# An antibody Fv against a Lactiplantibacillus prophage protein

The starting design was an antibody Fv that lay along a strand of its target, a prophage protein from Lactiplantibacillus.

Target: MSKLPQILYFWNEDNELDHSEFFMTDDELPNPLPGNATPVAPTNGLYEPITWDGTTWNGTDKDEWLAAHPVPVPEPSEQDKTNAALMLQIAQNKTAQDQFNAQAMLAIAAQNGGTN

Starting design: VH: QVQLLESGGKLVKPGGSLRLSCAASGFTFSKYAMIWIRQAPGKGLEWISYISAEDDTTIYADSLMGRFTISRDNAKNSLYLQMNSLRTEDTAVYYCARGYLVKFGGRGPIHPPKHWGQGTLVTVSS VL: DIVMTQSPLSLPVTPGEPASISCRSSQSLELEEGLNLLEWYLQKPGQSPQLLIYLVSIQASGVPDRFSGSGSGTDFTLKISRVEAEDAGVYYCMQSFEYPYTFGGGTKVEIK

Co-folded model of the target and the binder:
């Protein structure tokens, strides 16, 4: 004689899924069932909050859920800020080096080819 | 919809103190167990503290060695974590979470964290 | 504390193929025959963790049915029947048998 585990799904005052209770066998289930509980499992893939309508669980519209759960824009870490500052400094140093090299090449050319 | 927003994370020197806050909205805060979980940079998750809904019973991971205190203010829909004697190994993103109650007949329930905030970064460095 | 050990640490997967992640606990998570207190979480890149499965095999709301869990005692498995690009991230098992709850070290699933 096999007795199967059972789960009751409970809703809150807003009819939203609130908690679960696990029973080792169906004999352990309350009789009658609590007025805020159902053995009907929510179907997979529903976006929260999910609500009980008296016969089934309904999910929140996907677009509505995404609007309430935006992907956060990462704040730069201290390491990221340091890396950005270093990269800027490297670029500025390269510009300064290029300007210095150009000036040196002009000076060398003037010395070697000068009519003066 | 359930929303949790942590705040207060910042750079602190070893030995220092810091208080984190978690603002809750979209649910009756006083009815739910609340949890702090942390994640060191590039590392895994560590459950650190729990506070019950009913009588403010608190539980802490042993690794905290009594240095942290969880509390809640139901009138302000806020959860707090007071961190004292901070160490470099406390550097982490700290998450606030709401527990999902699962009951088992006459046995004690569990509260797996289900709704999580976005986290706040605490850095402990000289 | 109960130590949770996950394998593999990294799991590259081609979209559409199955994936399997193992979790082993340092002691039995069986509270009663048939009742084991283990959960699975997914942390997608740049996001907070999300609960996938509780009590070994019960899917959390909003979780696709391609995710399934099994196991008992000290050995547990999460399976993804057909991996999708959105499944990329780090998967953690967690025991809820005793406080403090403890997580496995994580399995990084990468989409090739």
């Amino acid at each position: 004689m096999s007795k199967l585990p059972q789960i009751l799904y409970f809703w809150n005052e807003d009819n939203e899924l609130d908690h679960s209770e696990f029973f080792m066998t169906d004999d352990e289930l309350p009789n009658p069932l609590p007025g805020n509980a159902t053995p009907v499992a929510p179907t997979n893939g529903l976006y929260e909050p999910i609500t009980w309508d008296g016969t089934t669980w309904n999910g929140t519209d996907k677009d509505e859920w995404l609007a309430a759960h935006p992907v956060p824009v990462p704040e730069p870490s201290e390491q990221d800020k340091t890396n950005a500052a270093l990269m800027l400094q490297i670029a500025q140093n390269k510009t300064a080096q290029d300007q210095f090299n150009a000036q040196a090449m002009l000076a060398i050319a003037a010395q070697n080819g000068g009519t003066n | 919809q359930v929303q949790l927003l942590e705040s207060g994370g910042k750079l602190v020197k070893p030995g220092g103190s810091l208080r984190l806050s978690c603002a809750a909205s979209g649910f009756t805060f006083s009815k739910y167990a609340m949890i702090w979980i942390r994640q060191a940079p590039g590392k895994g998750l560590e459950w650190i503290s729990y506070i019950s809904a009913e009588d403010d019973t608190t539980i802490y991971a042993d690794s905290l060695m009594g240095r942290f205190t969880i509390s809640r203010d139901n009138a302000k829909n806020s959860l707090y974590l007071q961190m004292n004697s901070l160490r470099t190994e406390d550097t982490a993103v700290y998450y606030c979470a709401r527990g999902y109650l699962v009951k088992f007949g006459g046995r004690g329930p569990i509260h797996p964290p289900k709704h999580w905030g976005q986290g706040t970064l605490v850095t402990v460095s000289s | 504390d109960i130590v949770m050990t996950q394998s593999p640490l990294s799991l590259p997967v081609t979209p559409g193929e199955p994936a399997s992640i193992s979790c082993r606990s340092s002691q039995s998570l069986e509270l009663e025959e048939g009742l084991n207190l283990l959960e699975w979480y997914l942390q997608k890149p740049g996001q907070s963790p999300q609960l996938l499965i509780y009590l070994v095999s019960i899917q959390a709301s909003g979780v696709p049915d391609r995710f399934s869990g099994s196991g008992s005692g000290t050995d547990f498995t999460l399976k993804i029947s057909r991996v999708e690009a959105e499944d990329a991230g780090v998967y953690y098992c967690m025991q809820s048998f005793e406080y403090p709850y403890t997580f496995g070290g994580g399995t990084k699933v990468e989409i090739k």

Numbering runs sequentially along each chain, without an antibody numbering scheme. Every structure and binding outcome you will see came from computer prediction, and none was measured.

In the starting model, CDR-H3, the third heavy-chain binding loop, ran beside the target's His19 to Phe22 and made backbone hydrogen bonds with Ser20 and Phe22. CDR-H1 reached the target's Glu13 and Asp18. The light chain covered the target's Phe22 and Met24 and extended to the loop around Glu48. Each step mutated the best design so far, which I call the incumbent.

## The heavy chain along the target strand

The first step was heavy-chain Val102Thr, at a CDR-H3 valine that only grazed the target's Ser20. Binding dropped sharply, per the model. The variant could not be placed on the target with confidence. Threonine is nearly valine's shape but polar, so I suspect the loop needed a hydrophobic group here to hold its form.

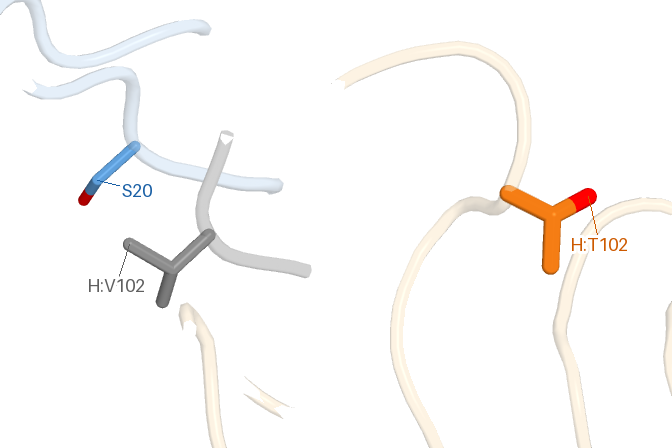
Heavy-chain Val102Thr near the target's Ser20, with the old side chain gray, the new one orange and target residues blue. Dashes in these pictures mark polar contacts in a single prediction; only those that persist from model to model count as bonds in the text.

The second step combined heavy-chain Tyr32Pro and Leu101Phe with light-chain Ser61Asn. On the target, the tyrosine had hydrogen-bonded to and rested against Asp18, the leucine had touched His19 and paired backbones with Ser20, and the serine had hydrogen-bonded to Glu48 while touching Ile50. My reading of the prediction is that the trio greatly weakened binding. No reliable pose emerged, and with three contact sites changed together, I cannot single one out.

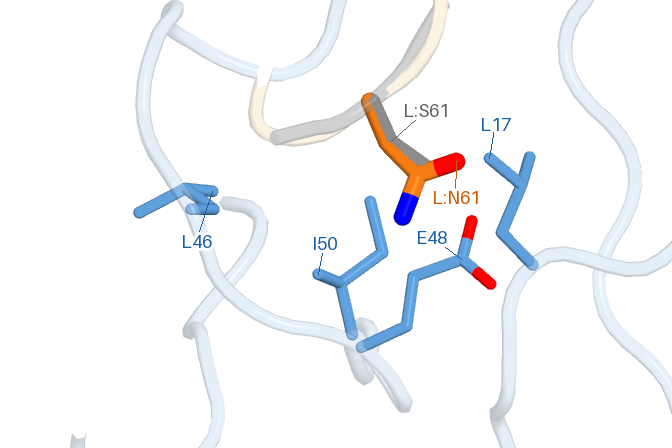
Light-chain Ser61Asn with the target's Leu17, Leu46, Glu48 and Ile50.

Next came heavy-chain Tyr100Ser. This tyrosine lay against the target's His19 and Ser20, hydrogen-bonding to both the backbone and side chain of Ser20. Once serine was introduced, the modelled interaction weakened severely, and the pose became uncertain. Serine keeps a hydroxyl but probably lacked the ring's reach and packing surface.

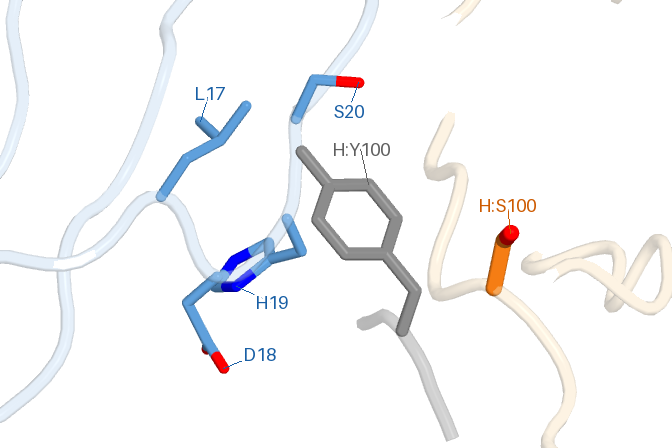
Heavy-chain Tyr100Ser beside the target's Leu17 to Ser20.

Heavy-chain Phe104Leu replaced a ring that leaned on the target's Phe22. With leucine installed, the design was predicted to be a superior binder, and it became the incumbent. The pose shifted, and the leucine scarcely reached Phe22. Less contact does not explain a gain, though the smaller side chain may have let the Fv settle more comfortably.

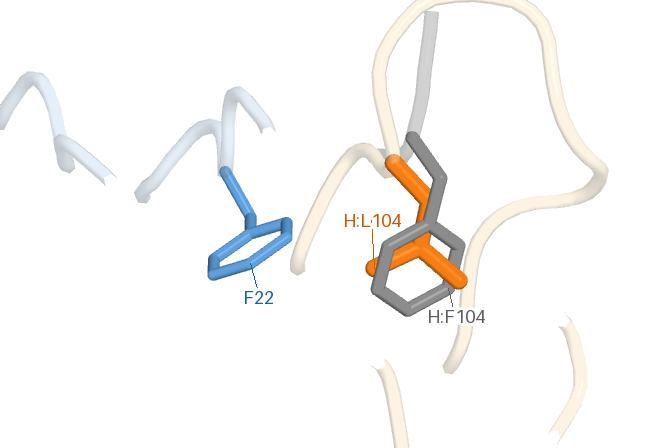
Heavy-chain Phe104Leu beside the target's Phe22, with the old binder laid onto the new pose.

## The light chain's CDR-L2

The fifth step was light-chain Ser61Val, at the serine that still hydrogen-bonded to the target's Glu48. Relative to the incumbent, it seemed in the model to favor complex formation, and it was carried forward. Valine nestled against the target's Pro42, Glu48 and Ile50, while heavy-chain His115 also lost its hydrogen bond to Glu48. Covering this largely nonpolar patch was apparently worth more than the two polar contacts.

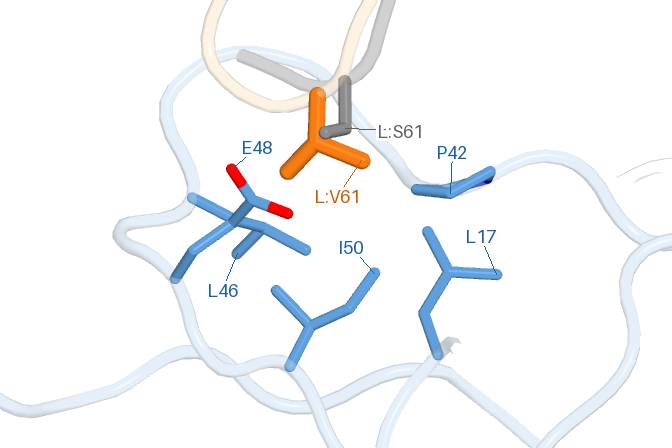
Light-chain Ser61Val among the target's Leu17, Pro42, Leu46, Glu48 and Ile50.

Light-chain Ile58Asn changed an isoleucine that sat against the target's Ile7. Where this mutation was made, predicted affinity slipped, so the incumbent stayed. Asparagine hardly touched Ile7. Light-chain Gln59 and Gly62 regained hydrogen bonds to the target's Asn44 and Leu46, but these seemingly did not repay the lost hydrophobic contact in this design.

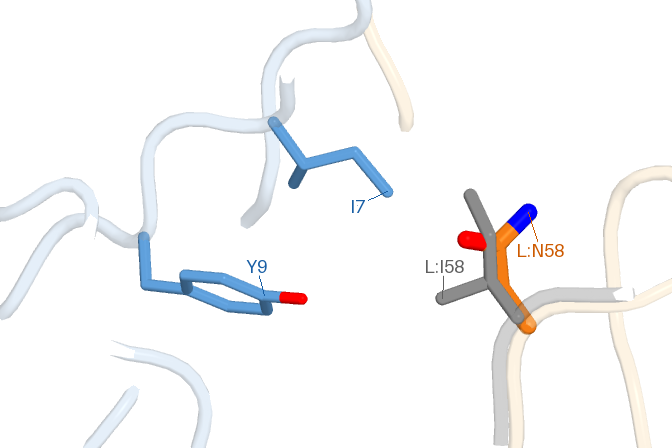
Light-chain Ile58Asn with the target's Ile7 and Tyr9.

## The CDR-H3 glycines and their surroundings

The seventh step tried heavy-chain Gly106Pro, at a glycine with no lasting target contact. Binding held about steady, per the model, and the mutation was not kept. Proline made no lasting contact either, and the loop apparently tolerated its stiffer backbone.

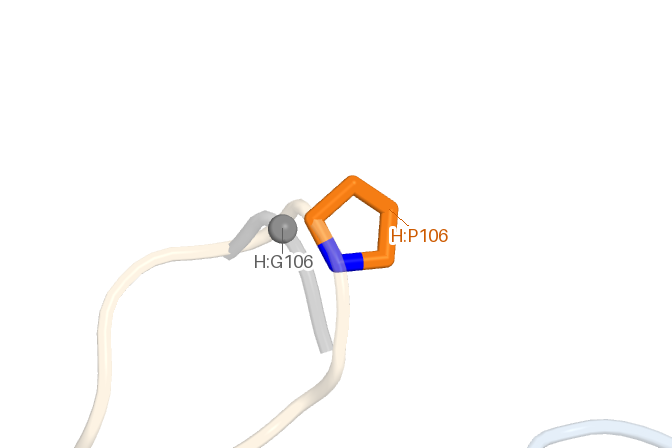
Heavy-chain Gly106Pro, with no target residue close enough to draw.

The eighth step brought together heavy-chain Gly105Pro and light-chain Glu33Pro and Gln59Leu. The old residues had only brushed the target: the glycine at Glu21 and Phe22, the glutamate at Met24, and the glutamine by now at Asn44. The prediction was that binding strengthened, and all three entered the incumbent.

Heavy-chain Pro105 packed against the target's Phe22 and Met24, and light-chain Glu32 recovered its contact with Met24. Light-chain Pro33 still only skimmed Met24, and Leu59 made no stable contact. Proline offers a nonpolar ring and restricts a loop, and either could have helped, but no variant separated the three mutations.

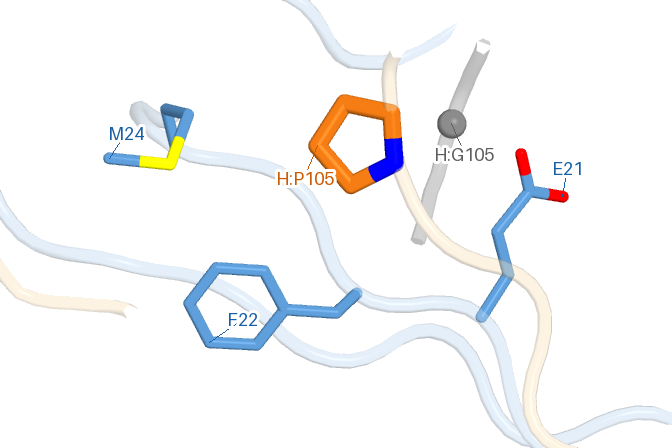
Heavy-chain Gly105Pro with the target's Glu21, Phe22 and Met24.

Heavy-chain Gly106Pro then returned, this time next to Pro105, with the glycine still clear of the target. Once it was introduced, the computed interaction weakened, and it was set aside. The new proline found no steady partner. Heavy-chain Leu104 moved onto the target's Phe22, but Pro105 left Phe22 and Met24 for Glu21, and light-chain Glu32 lost Met24. Consecutive prolines probably bent the loop away from its fit, which would explain why the same mutation had been harmless earlier.

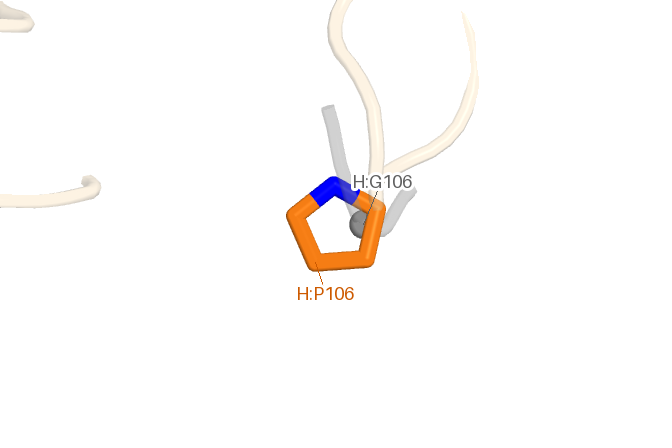
Heavy-chain Gly106Pro, again with no target residue within drawing range.

The tenth step joined heavy-chain Gly106Pro, at that same noncontacting glycine, to light-chain Leu55Val and Ile58Asn, whose old side chains touched the target's Phe22 and Ile7, respectively. With these installed, the design was expected to be an inferior binder, and the incumbent remained.

Heavy-chain Pro106 stayed off the target. Light-chain Val55 kept Phe22, while Asn58 only grazed Ile7 and Phe22. Heavy-chain Val102 and Leu104 and light-chain Tyr54 all gathered on Phe22, with Tyr54 giving up its packing on Ser20. The proline and asparagine had each lowered predicted binding alone, so either may have contributed.

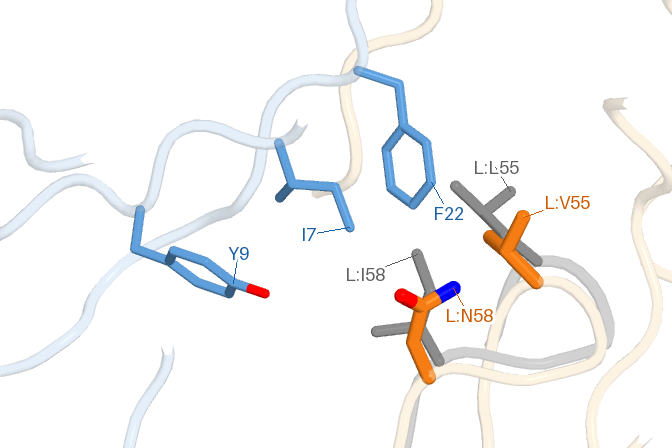
Light-chain Ile58Asn and Leu55Val with the target's Ile7, Tyr9 and Phe22.

## Polar contacts and CDR-L1

Heavy-chain Tyr32Lys replaced the CDR-H1 tyrosine that lay on the target's Asp18 and hydrogen-bonded to it. Complex formation seemed essentially unaffected in the model, so tyrosine stayed. Lysine formed a salt bridge with Asp18 and a hydrogen bond to its backbone. Elsewhere, heavy-chain Gln1 gained the target's Trp65 and light-chain Tyr54 lost its packing on Ser20. One way of holding the aspartate had probably been traded for an equally useful one.

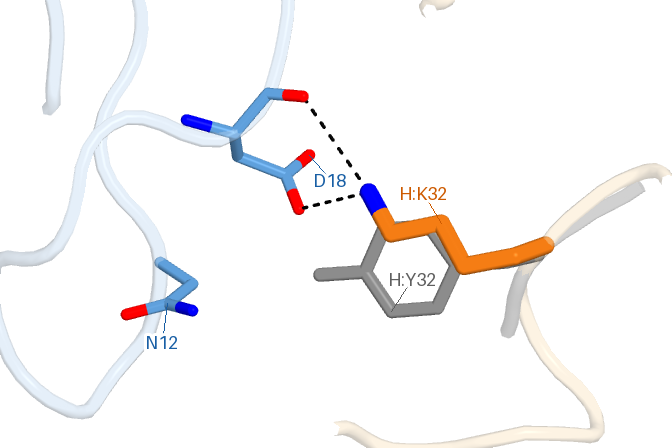
Heavy-chain Tyr32Lys with the target's Asn12 and Asp18.

The twelfth step, heavy-chain Tyr100Asp, revisited the tyrosine that lay across the target's His19 and Ser20 and hydrogen-bonded to Ser20. Predicted affinity fell steeply, and the mutation was dropped. The model found no trustworthy pose. Aspartate, like serine, is short and has no ring, which points to the lost bulk and reach as the shared cause.

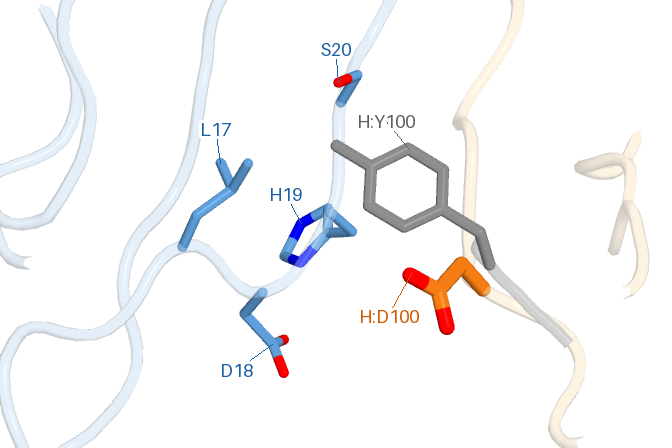
Heavy-chain Tyr100Asp beside the target's Leu17 to Ser20.

Next we had heavy-chain Lys114Tyr, at a CDR-H3 lysine that formed a salt bridge with the target's Glu48. Binding declined, per the model, and lysine was retained. The pose moved, the tyrosine made only glancing contact with Glu48, and light-chain Tyr54 lost its packing on Ser20. A bulky, neutral ring was presumably a poor fit for the lysine's place.

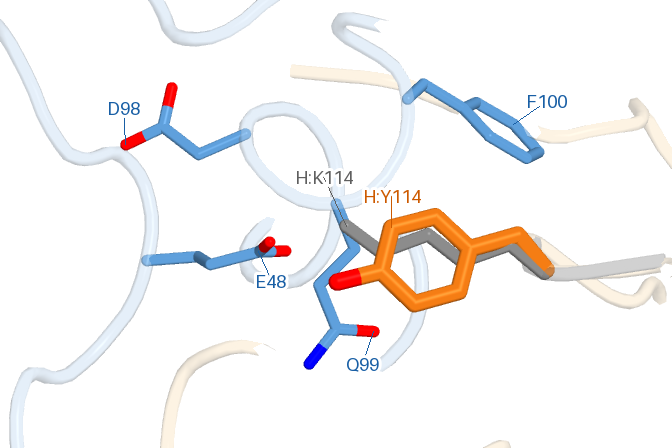
Heavy-chain Lys114Tyr with the target's Glu48, Asp98, Gln99 and Phe100, the old binder laid onto the new pose.

Light-chain Gly34Leu added a side chain in CDR-L1, where glycine had just brushed the target's Phe22. The calculation suggested that binding was roughly unchanged, and the incumbent stood. Leucine reached the target's Pro5, a peripheral contact that apparently added little.

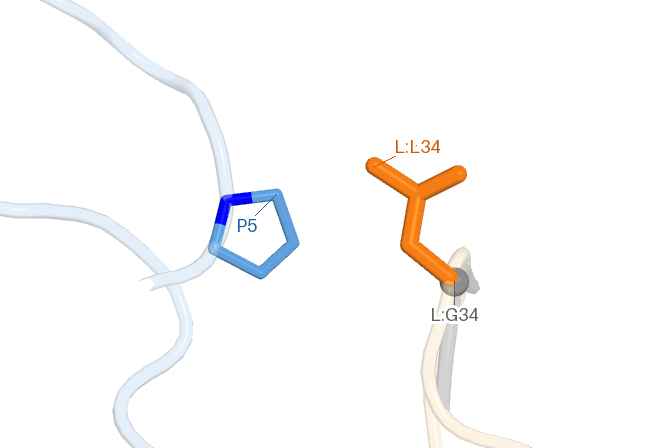
Light-chain Gly34Leu with the target's Pro5.

Heavy-chain Lys114Arg went back to the lysine paired with the target's Glu48. Once arginine was introduced, the predicted interaction weakened, so it was not adopted. The salt bridge survived, but the pose shifted again. Charge alone was therefore not enough, and I infer that both replacements disturbed a fit that suited lysine's slender shape.

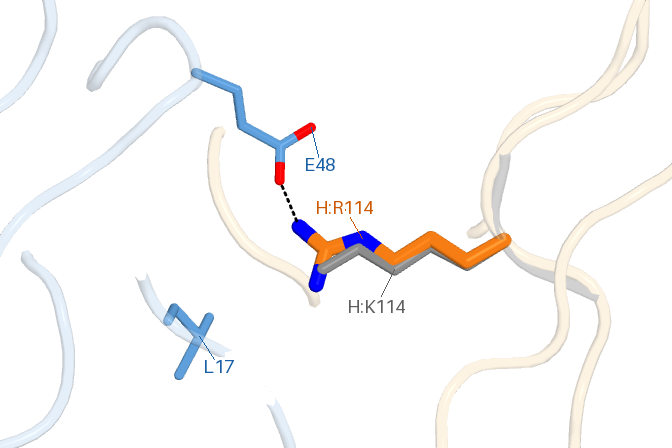
Heavy-chain Lys114Arg with the target's Leu17 and Glu48, the old binder laid onto the new pose.

Light-chain Pro33Phe replaced the CDR-L1 proline that skimmed the target's Met24. With phenylalanine installed, the design was modelled as a far inferior binder and was discarded. The ring did pack on Met24, and light-chain Ile58 gained Phe22. However, light-chain Glu32 and Leu35 both lost Met24, and Tyr54 lost its packing on Ser20. The large side chain probably won its contact by displacing its neighbors.

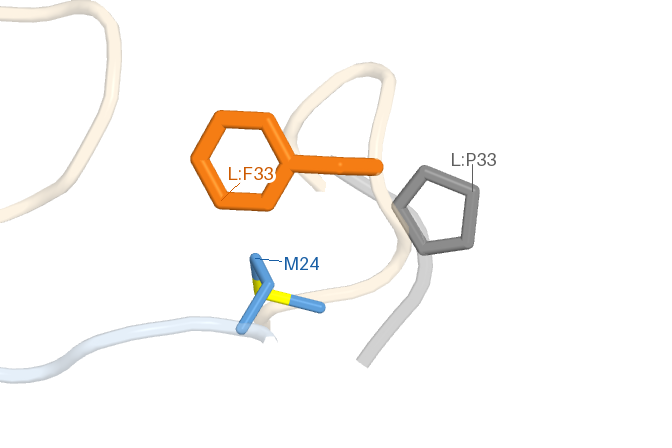
Light-chain Pro33Phe with the target's Met24.

The seventeenth step combined heavy-chain Thr57Ser with light-chain Leu55Val and Ile58Asn. The CDR-H2 threonine had no regular target contact, while the leucine rested on the target's Phe22 and the isoleucine on Ile7. Relative to the incumbent, predicted complex formation seemed about the same, and nothing was carried forward.

The serine remained out of contact. Light-chain Val55, Asn58 and Tyr54 and heavy-chain Val102 all packed on Phe22, and light-chain Leu35 reached Pro5, although Tyr54 lost its packing on Ser20. This rearrangement may have offset the loss of Ile7. It also hints that heavy-chain Gly106Pro was the liability in the tenth step, though Thr57Ser clouds that comparison.

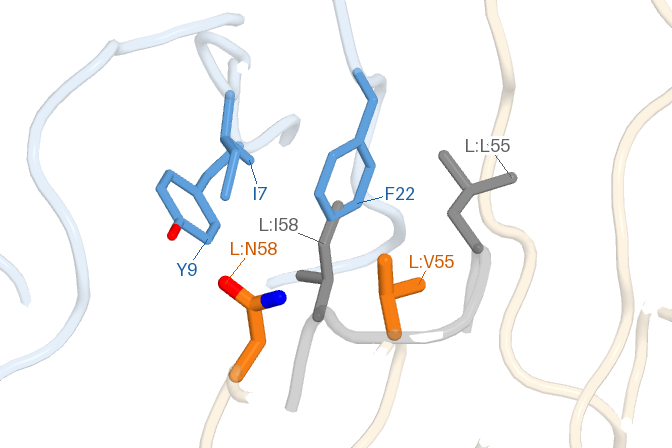
Light-chain Ile58Asn and Leu55Val beside the target's Ile7, Tyr9 and Phe22.

## The interface as a whole

The best design came from the eighth step. It carried heavy-chain Phe104Leu and Gly105Pro with light-chain Glu33Pro, Gln59Leu and Ser61Val. It was predicted to bind far better than the start, with moderate confidence in the modelled interface.

Final design: VH: QVQLLESGGKLVKPGGSLRLSCAASGFTFSKYAMIWIRQAPGKGLEWISYISAEDDTTIYADSLMGRFTISRDNAKNSLYLQMNSLRTEDTAVYYCARGYLVKLPGRGPIHPPKHWGQGTLVTVSS VL: DIVMTQSPLSLPVTPGEPASISCRSSQSLELEPGLNLLEWYLQKPGQSPQLLIYLVSILAVGVPDRFSGSGSGTDFTLKISRVEAEDAGVYYCMQSFEYPYTFGGGTKVEIK

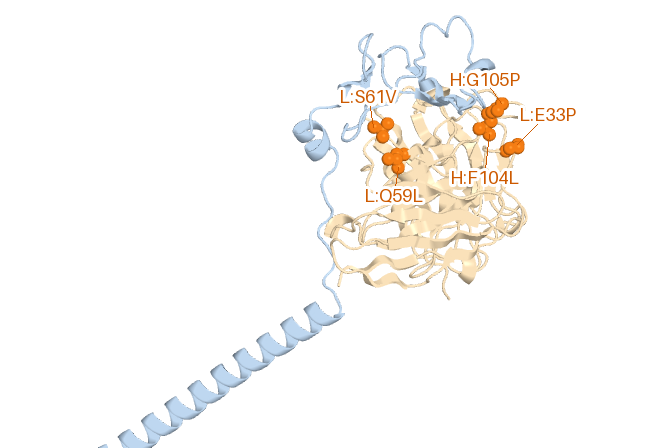
The final complex, with the target pale blue, the binder pale orange and side chains changed from the start as orange spheres.

So what did this target want? The predictions favored a CDR-H3 paired with the target strand through the backbones of heavy-chain Leu101 and Lys103, with tyrosine at 100 against the target's His19 and Ser20 and valine at 102. They favored compact nonpolar cover for the target's Phe22 and Met24, supplied by heavy-chain Pro105 and light-chain Leu35 and Leu55, with leucine preferred to phenylalanine at heavy-chain 104. Light-chain Val61 suited the patch formed by the target's Pro42, Leu46, Glu48 and Ile50, and light-chain Ile58 suited its Ile7. Among the acidic target residues, Glu48 was best served by lysine at heavy-chain 114, while Asp18 accepted tyrosine or lysine at heavy-chain 32.

The predictions argued against short polar residues at heavy-chain 100, threonine at 102, a second proline directly after Pro105, bulkier replacements at 114, and a large aromatic ring at light-chain 33. A new contact was worth little when it cost the neighboring residues theirs.